A protein surface that sets greasy side chains next to charged ones poses a double problem: a binder must cover the hydrocarbon without stranding the charges away from water. The site studied here, on a DUF910 family protein from Brevibacillus, was such a surface, a helical face of leucine, methionine and acidic residues bordered by a loop. The binder was a nanobody. Every structure and binding effect described here came from computational prediction, and none was measured.

Target sequence: MSDRNTFHLPEFLRRFQIMIYTGDPLGDWLMIEDEIRDLLTSKVIDKEEFSLAMKEIDKRKRMYADETQ

Starting nanobody: QVQLVESGGGLVQAGGSLRLSCVVSGSISGRYLMGWYRQAPGKQRELVAAITSGGRTGYVDSVKGRFTISKDNAKKTVYLQMNSLKPEDTADYFCNLFLMGPSGEDVWGQGTQVTVSS

Structure prediction before any mutation:
């Protein structure tokens, strides 16, 4: 069964044209989180979308850390 | 032209504390990332802590709970408070500014040496 309701972070980032490459993954995620917070503050997204995006970013940070250990 | 000047390095015994300062000269506008990197002899430079223009901070695991990055916009200064220092923290510490923009400008300070003796 496919998960049609899964939040898709890459599609979300493309939708808002968020493309950030600082040379270090920690810096990249911090800047991306800043962009997403600005979307919330400007009311372009609501708190539910913000929470979903931040949760997915946290998940990817954990997966990255596990792969590099 | 933006320049970064670090200060606050020195010799300290293990368990001690130091506060590094990075003063920004020139004008910064828009979104940026400022960070502290360190380079020990024979190792590659590594990011230690970073802070965004929006105030979001992050740390590598080896310094979490011991180091705190902060900024003072009025003084155009970024700080790294380093507590519970260990000999493995010994390195040359560099302030870095990454400016978002067409050029993606990347500015580095000259570095400040931190030496932690056992």
């Amino acid at each position: 069964m496919s998960d049609r309701n899964t939040f898709h972070l890459p599609e979300f980032l493309r939708r808002f044209q968020i493309m950030i490459y600082t040379g270090d993954p920690l810096g990249d995620w911090l800047m991306i989180e800043d962009e997403i917070r600005d979307l919330l503050t400007s009311k372009v997204i609501d708190k539910e979308e913000f929470s979903l995006a931040m949760k997915e970013i946290d998940k990817r940070k954990r997966m990255y850390a596990d792969e590099t250990q | 032209q933006v320049q970064l000047v670090e200060s606050g390095g020195g010799l300290v015994q293990a368990g001690g504390s130091l506060r590094l300062s990075c003063v920004v000269s020139g004008s910064i506008s828009g979104r940026y990332l400022m960070g502290w990197y360190r380079q020990a002899p024979g190792k590659q430079r590594e990011l230690v802590a970073a802070i965004t223009s929006g105030g979001r901070t992050g740390y590598v695991d080896s310094v979490k709970g011991r180091f705190t990055i902060s900024k003072d916009n009025a003084k155009k200064t970024v700080y790294l408070q380093m507590n519970s220092l260990k000999p493995e923290d010994t390195a040359d510490y560099f302030c870095n500014l990454f400016l978002m923009g067409p050029s993606g400008e990347d500015v580095w300070g000259q570095g400040t040496q931190v030496t932690v003796s056992s």

Numbering ran sequentially along each chain, with no antibody scheme. Initially, the binder's L33, T52 and M100 gathered around the target's M31, while its F98 lay against the target's T22 and its L47 against D24 and L26. Binder R31 formed salt bridges to the target's E35 and D38. Each variant was built on, and compared with, the best design so far, called the reference. All mutations were in the binder.

The predicted effect of Y32N with T57V on binding was essentially nil. Position 32, in CDR1, only grazed the target's M31, and position 57, in CDR2, only grazed its L30, both before and after. Such peripheral positions probably had little to lose from an aromatic ring or a hydroxyl being removed. The starting design remained the reference.

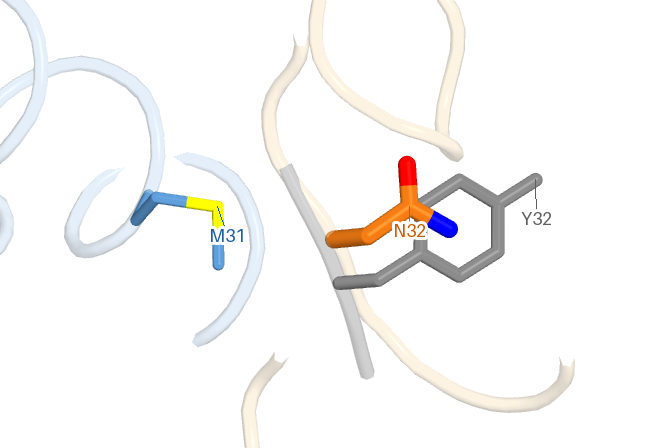
Y32N beside the target's M31, with the old side chain in gray, the new one in orange and target residues in blue. These views use one predicted model apiece and draw its polar contacts as dashes; the description keeps to bonds found in a majority of the models.

With Y32H and R56S, the binder might well hold the target more avidly, according to the prediction. H32 stayed marginal. In CDR2, R56 had rested on the target's L30 and paired with E33, but had also brought its positive charge near R37. Serine instead hydrogen-bonded to the target's D34 and R37. Trading repulsion for short polar contacts plausibly outweighed the lost salt bridge, although neither mutation was tested alone. Both were carried forward.

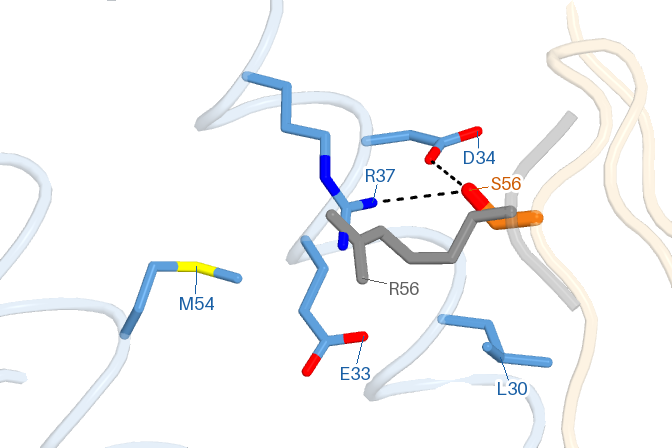
R56S with the target's L30, E33, D34 and R37.

After S56G and Y59R, the modelled interface was plausibly less stable. Glycine, having no hydroxyl, gave up serine's hydrogen bonds and merely brushed the target's L30 and D34. Position 59 in CDR2 skimmed the target's L26 with either side chain. The missing bonds offered the simpler explanation, without clearing Y59R, and the reference stood.

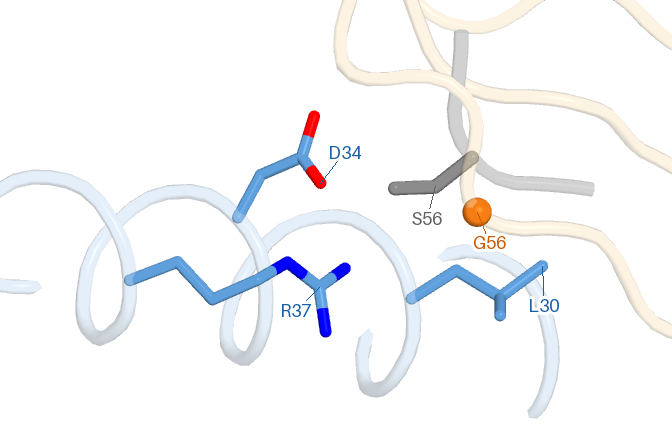
S56G with the target's L30, D34 and R37.

The thing to know about A50S was that it greatly weakened the predicted interaction. A50, in CDR2, had made only glancing contact with the target's L30, yet the serine variant could not be placed reliably on the target. Perhaps a hydroxyl beside that leucine lost its water without finding a partner. It was not kept.

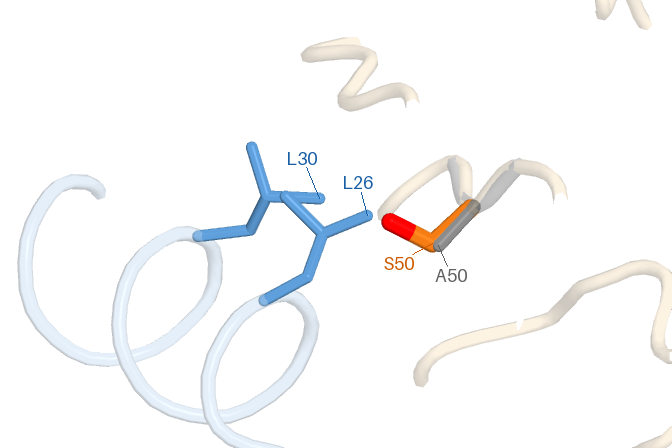
A50S, laid onto the earlier design's pose, with the target's L26 and L30.

The computed effect of G58Q on binding was strongly unfavorable. G58, also in CDR2, had sat at the edge of the target's L26 and L30, and with glutamine no dependable binding arrangement emerged. The long, neutral amide may have been hard to accommodate, but such faint original contacts could not establish why. Glycine stayed.

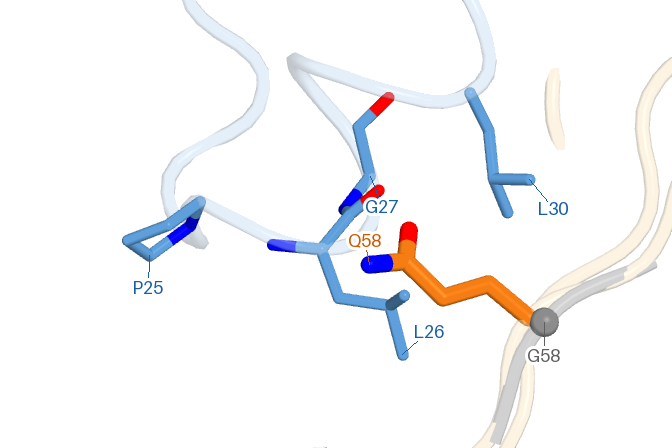
G58Q, laid onto the earlier design's pose, with the target's P25, L26, G27 and L30.

With R31N and Y59R, the binder was expected to bind far less avidly. The model no longer settled on a trustworthy complex. R31, in CDR1, had reached the target's E35 and D38, and asparagine had neither its length nor its charge. Since Y59R had already appeared in a milder loss, suspicion fell on the missing salt bridges, though this remained an inference. Both mutations were dropped.

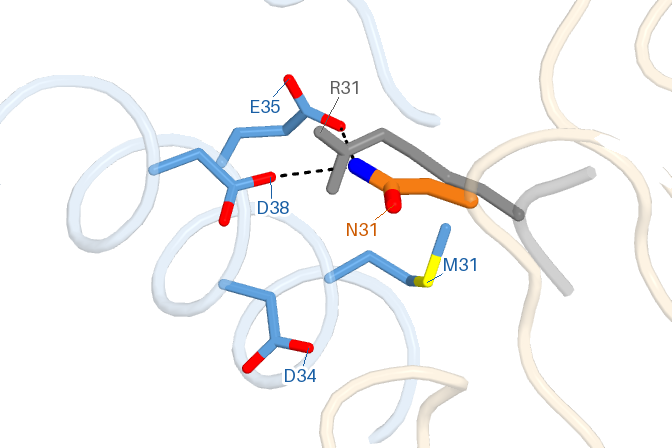
R31N with the target's M31, D34, E35 and D38.

The predicted interface after A50V and F98Y was plausibly less stable. V50 now pressed against the target's L26. In CDR3, Y98 kept phenylalanine's contacts with the target's Y21 and T22 and added M31. More contact had therefore not meant a better design. The branched valine may have crowded its surroundings, but the contacts alone did not explain the loss. The reference was unchanged.

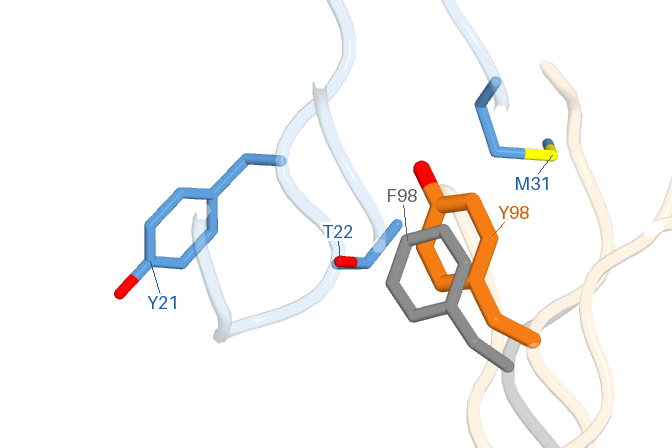
F98Y with the target's Y21, T22 and M31.

L33M with S56D severely weakened the interaction in the prediction, leaving no credible docked structure. L33, in CDR1, had fitted against the target's T22, G27 and M31, where the longer, more flexible methionine might have sat poorly. Aspartate at 56 would also have put a negative charge where serine bonded to the target's acidic D34. Either could have been responsible, and neither was retained.

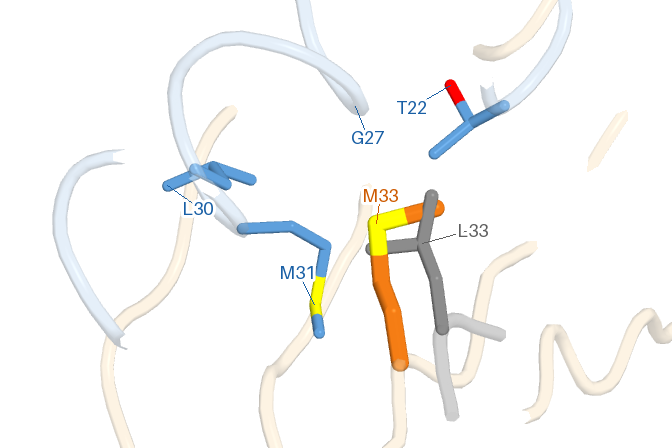
L33M with the target's T22, G27, L30 and M31.

For R31I with T52N, the predicted effect on binding was sharply unfavorable. Again the binder's placement became uncertain. Isoleucine could not replace R31's salt bridges to the target's E35 and D38. T52, in CDR2, had both nestled against the target's L30 and M31 and hydrogen-bonded to D34, a mixed role suited to threonine's methyl and hydroxyl. With both positions altered, blame could not be divided, and the reference stood.

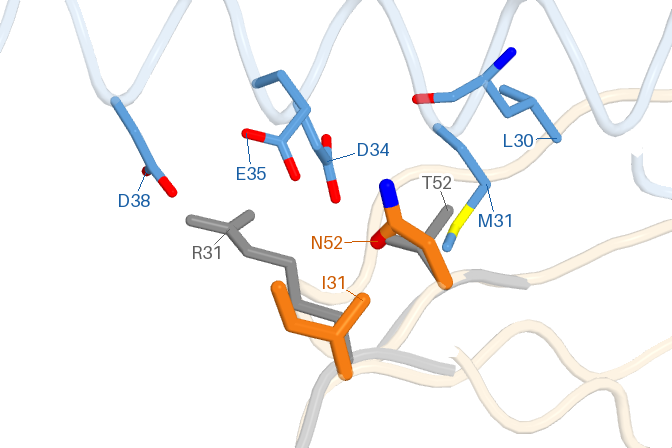
R31I and T52N, laid onto the earlier design's pose, with the target's L30, M31, D34, E35 and D38.

With T57M and F98Y, the modelled binder might well bind more avidly. M57 hardly met the target's L30, just like threonine. Y98 lay against the target's Y21, T22 and M31, and this time also hydrogen-bonded to the backbone of Y21. Tyrosine can preserve a ring's packing while adding a polar anchor, which made it the likelier contributor, though it was not isolated. That bond had been absent alongside A50V, hinting that context mattered. This variant became the reference.

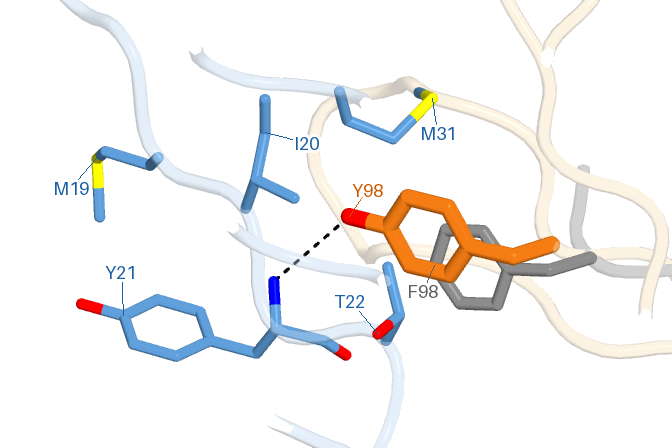
F98Y with the target's M19, I20, Y21, T22 and M31.

After H32N and L33I, the computed interface was plausibly much less stable, with no well-defined binding geometry. H32 had only skirted the target's M31, whereas L33 had been surrounded by its T22, G27, L30 and M31. Asparagine at 32 had been tolerated in the first variant, which pointed toward position 33. The pair was discarded.

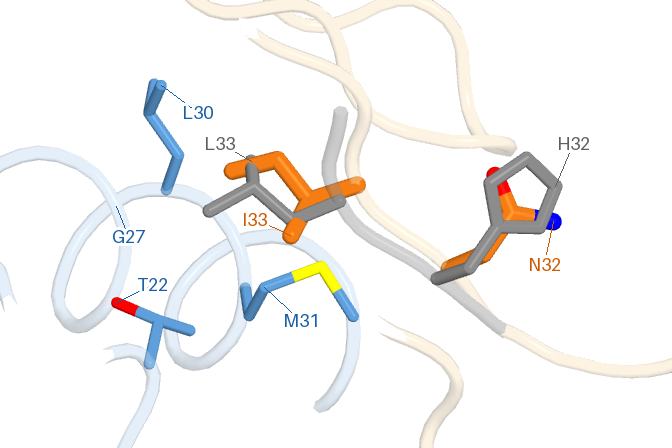
L33I and H32N with the target's T22, G27, L30 and M31.

The point about S56R with Y98M was that it greatly weakened the predicted interaction. Arginine regained the target's L30 and E33, but surrendered serine's hydrogen bonds and again approached the like-charged R37. M98 retained only the target's T22, losing M31 and the bond to Y21. Binder T52 picked up packing against M31, evidently insufficient compensation. Both mutations probably cost something, and neither was kept.

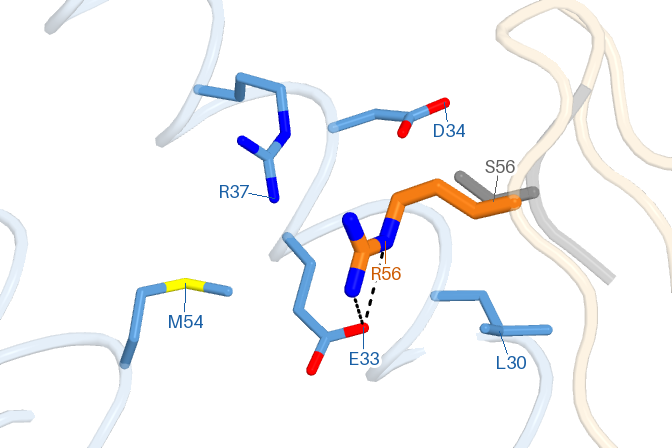
S56R with the target's L30, E33, D34 and R37.

The computed effect of L33I alone was strongly unfavorable, and no convincing complex formed. This mutation was thus sufficient for a loss like that seen with H32N. Isoleucine is as large and about as greasy as leucine but branches closer to the backbone, so the space among the target's T22, G27, L30 and M31 seemed to select for shape. Leucine remained.

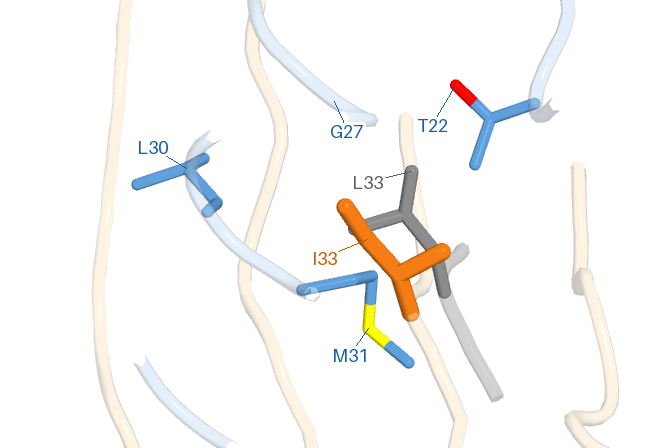
L33I with the target's T22, G27, L30 and M31.

With D106N, the binder might well bind more avidly, the modelling suggested. D106, in CDR3, had had no persistent target contact, and asparagine only brushed the target's T22, while binder T52 gained packing against M31. These small shifts hardly explained the gain. Removing a negative charge near an acid-rich target was one possible cause. D106N joined the reference.

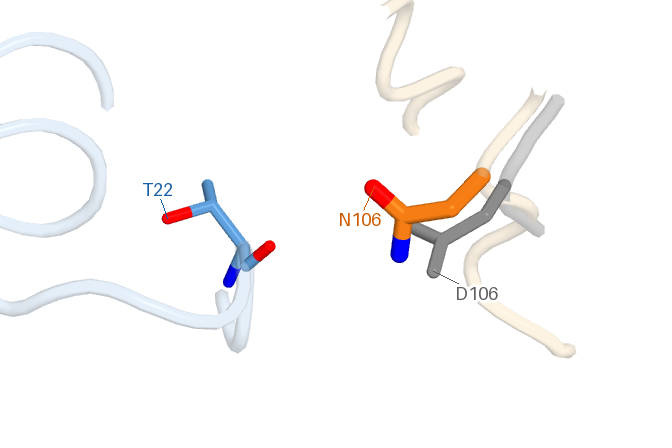
D106N with the target's T22.

The modelled interface after T52N alone was plausibly far less stable. Asparagine stayed against the target's L30 and D34, but lost M31 and exchanged the hydrogen bond to D34 for one to L30's backbone. Binder S53 now bonded to D34, and R31 gained packing there while losing it at E35. Binder S56 lost its bonds to D34 and R37. Threonine apparently organized a network that the substitute contacts could not match, and it was retained.

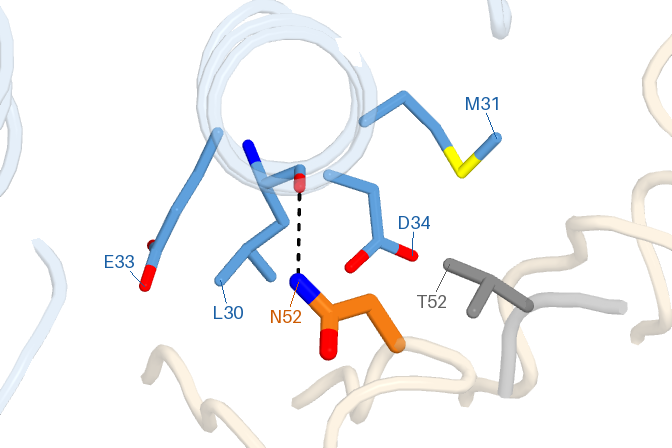
T52N with the target's L30, M31, E33 and D34.

G54L with G58D strengthened the predicted interaction. Both CDR2 glycines had made only fleeting contacts. L54 now leaned on the target's D34, while D58 packed against L30 and formed a salt bridge with K61. Binder S56 gained packing on L30 but lost its bond to R37, and R31 lost packing on E35 and D38 while keeping its salt bridges. Unlike glutamine, the shorter aspartate offered K61 an opposite charge, which might explain their different fates, although L54 could also have contributed. Both mutations were kept.

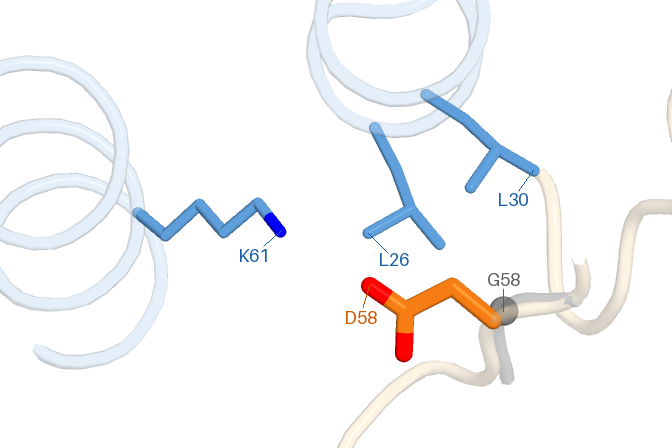
G58D with the target's L26, L30 and K61.

That variant was the best overall, combining Y32H, G54L, R56S, T57M, G58D, F98Y and D106N. It was predicted to bind far better than the starting design, with a confidently modelled interface.

Final nanobody: QVQLVESGGGLVQAGGSLRLSCVVSGSISGRHLMGWYRQAPGKQRELVAAITSLGSMDYVDSVKGRFTISKDNAKKTVYLQMNSLKPEDTADYFCNLYLMGPSGENVWGQGTQVTVSS

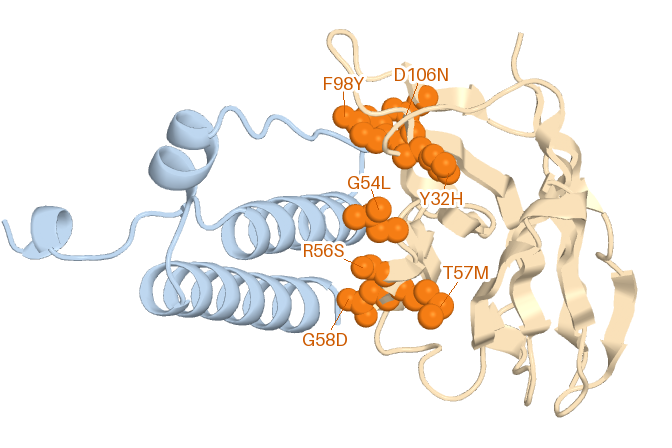
The whole final complex, with the target in pale blue, the binder in pale orange and side chains differing from the start as orange spheres.

The predictions favored a closely fitted hydrophobic center with matched polar groups around it. The firmest preferences, from single mutations, were for binder L33 against the target's T22, G27 and M31, T52 spanning L30 and D34, alanine over serine at 50, and neutral asparagine over aspartate at 106. Paired mutations supported a long positive side chain at 31 for the target's E35 and D38, a small hydroxyl at 56 for D34, and tyrosine at 98 for the Y21 backbone, along with leucine at 54 and aspartate at 58 facing K61. Binder Y37, L47 and M100 also carried contacts but were never varied. The choices to avoid were isoleucine at 33, asparagine at 52, serine at 50 and glutamine at 58 and, less certainly, removing the charge at 31 or placing either charge at 56.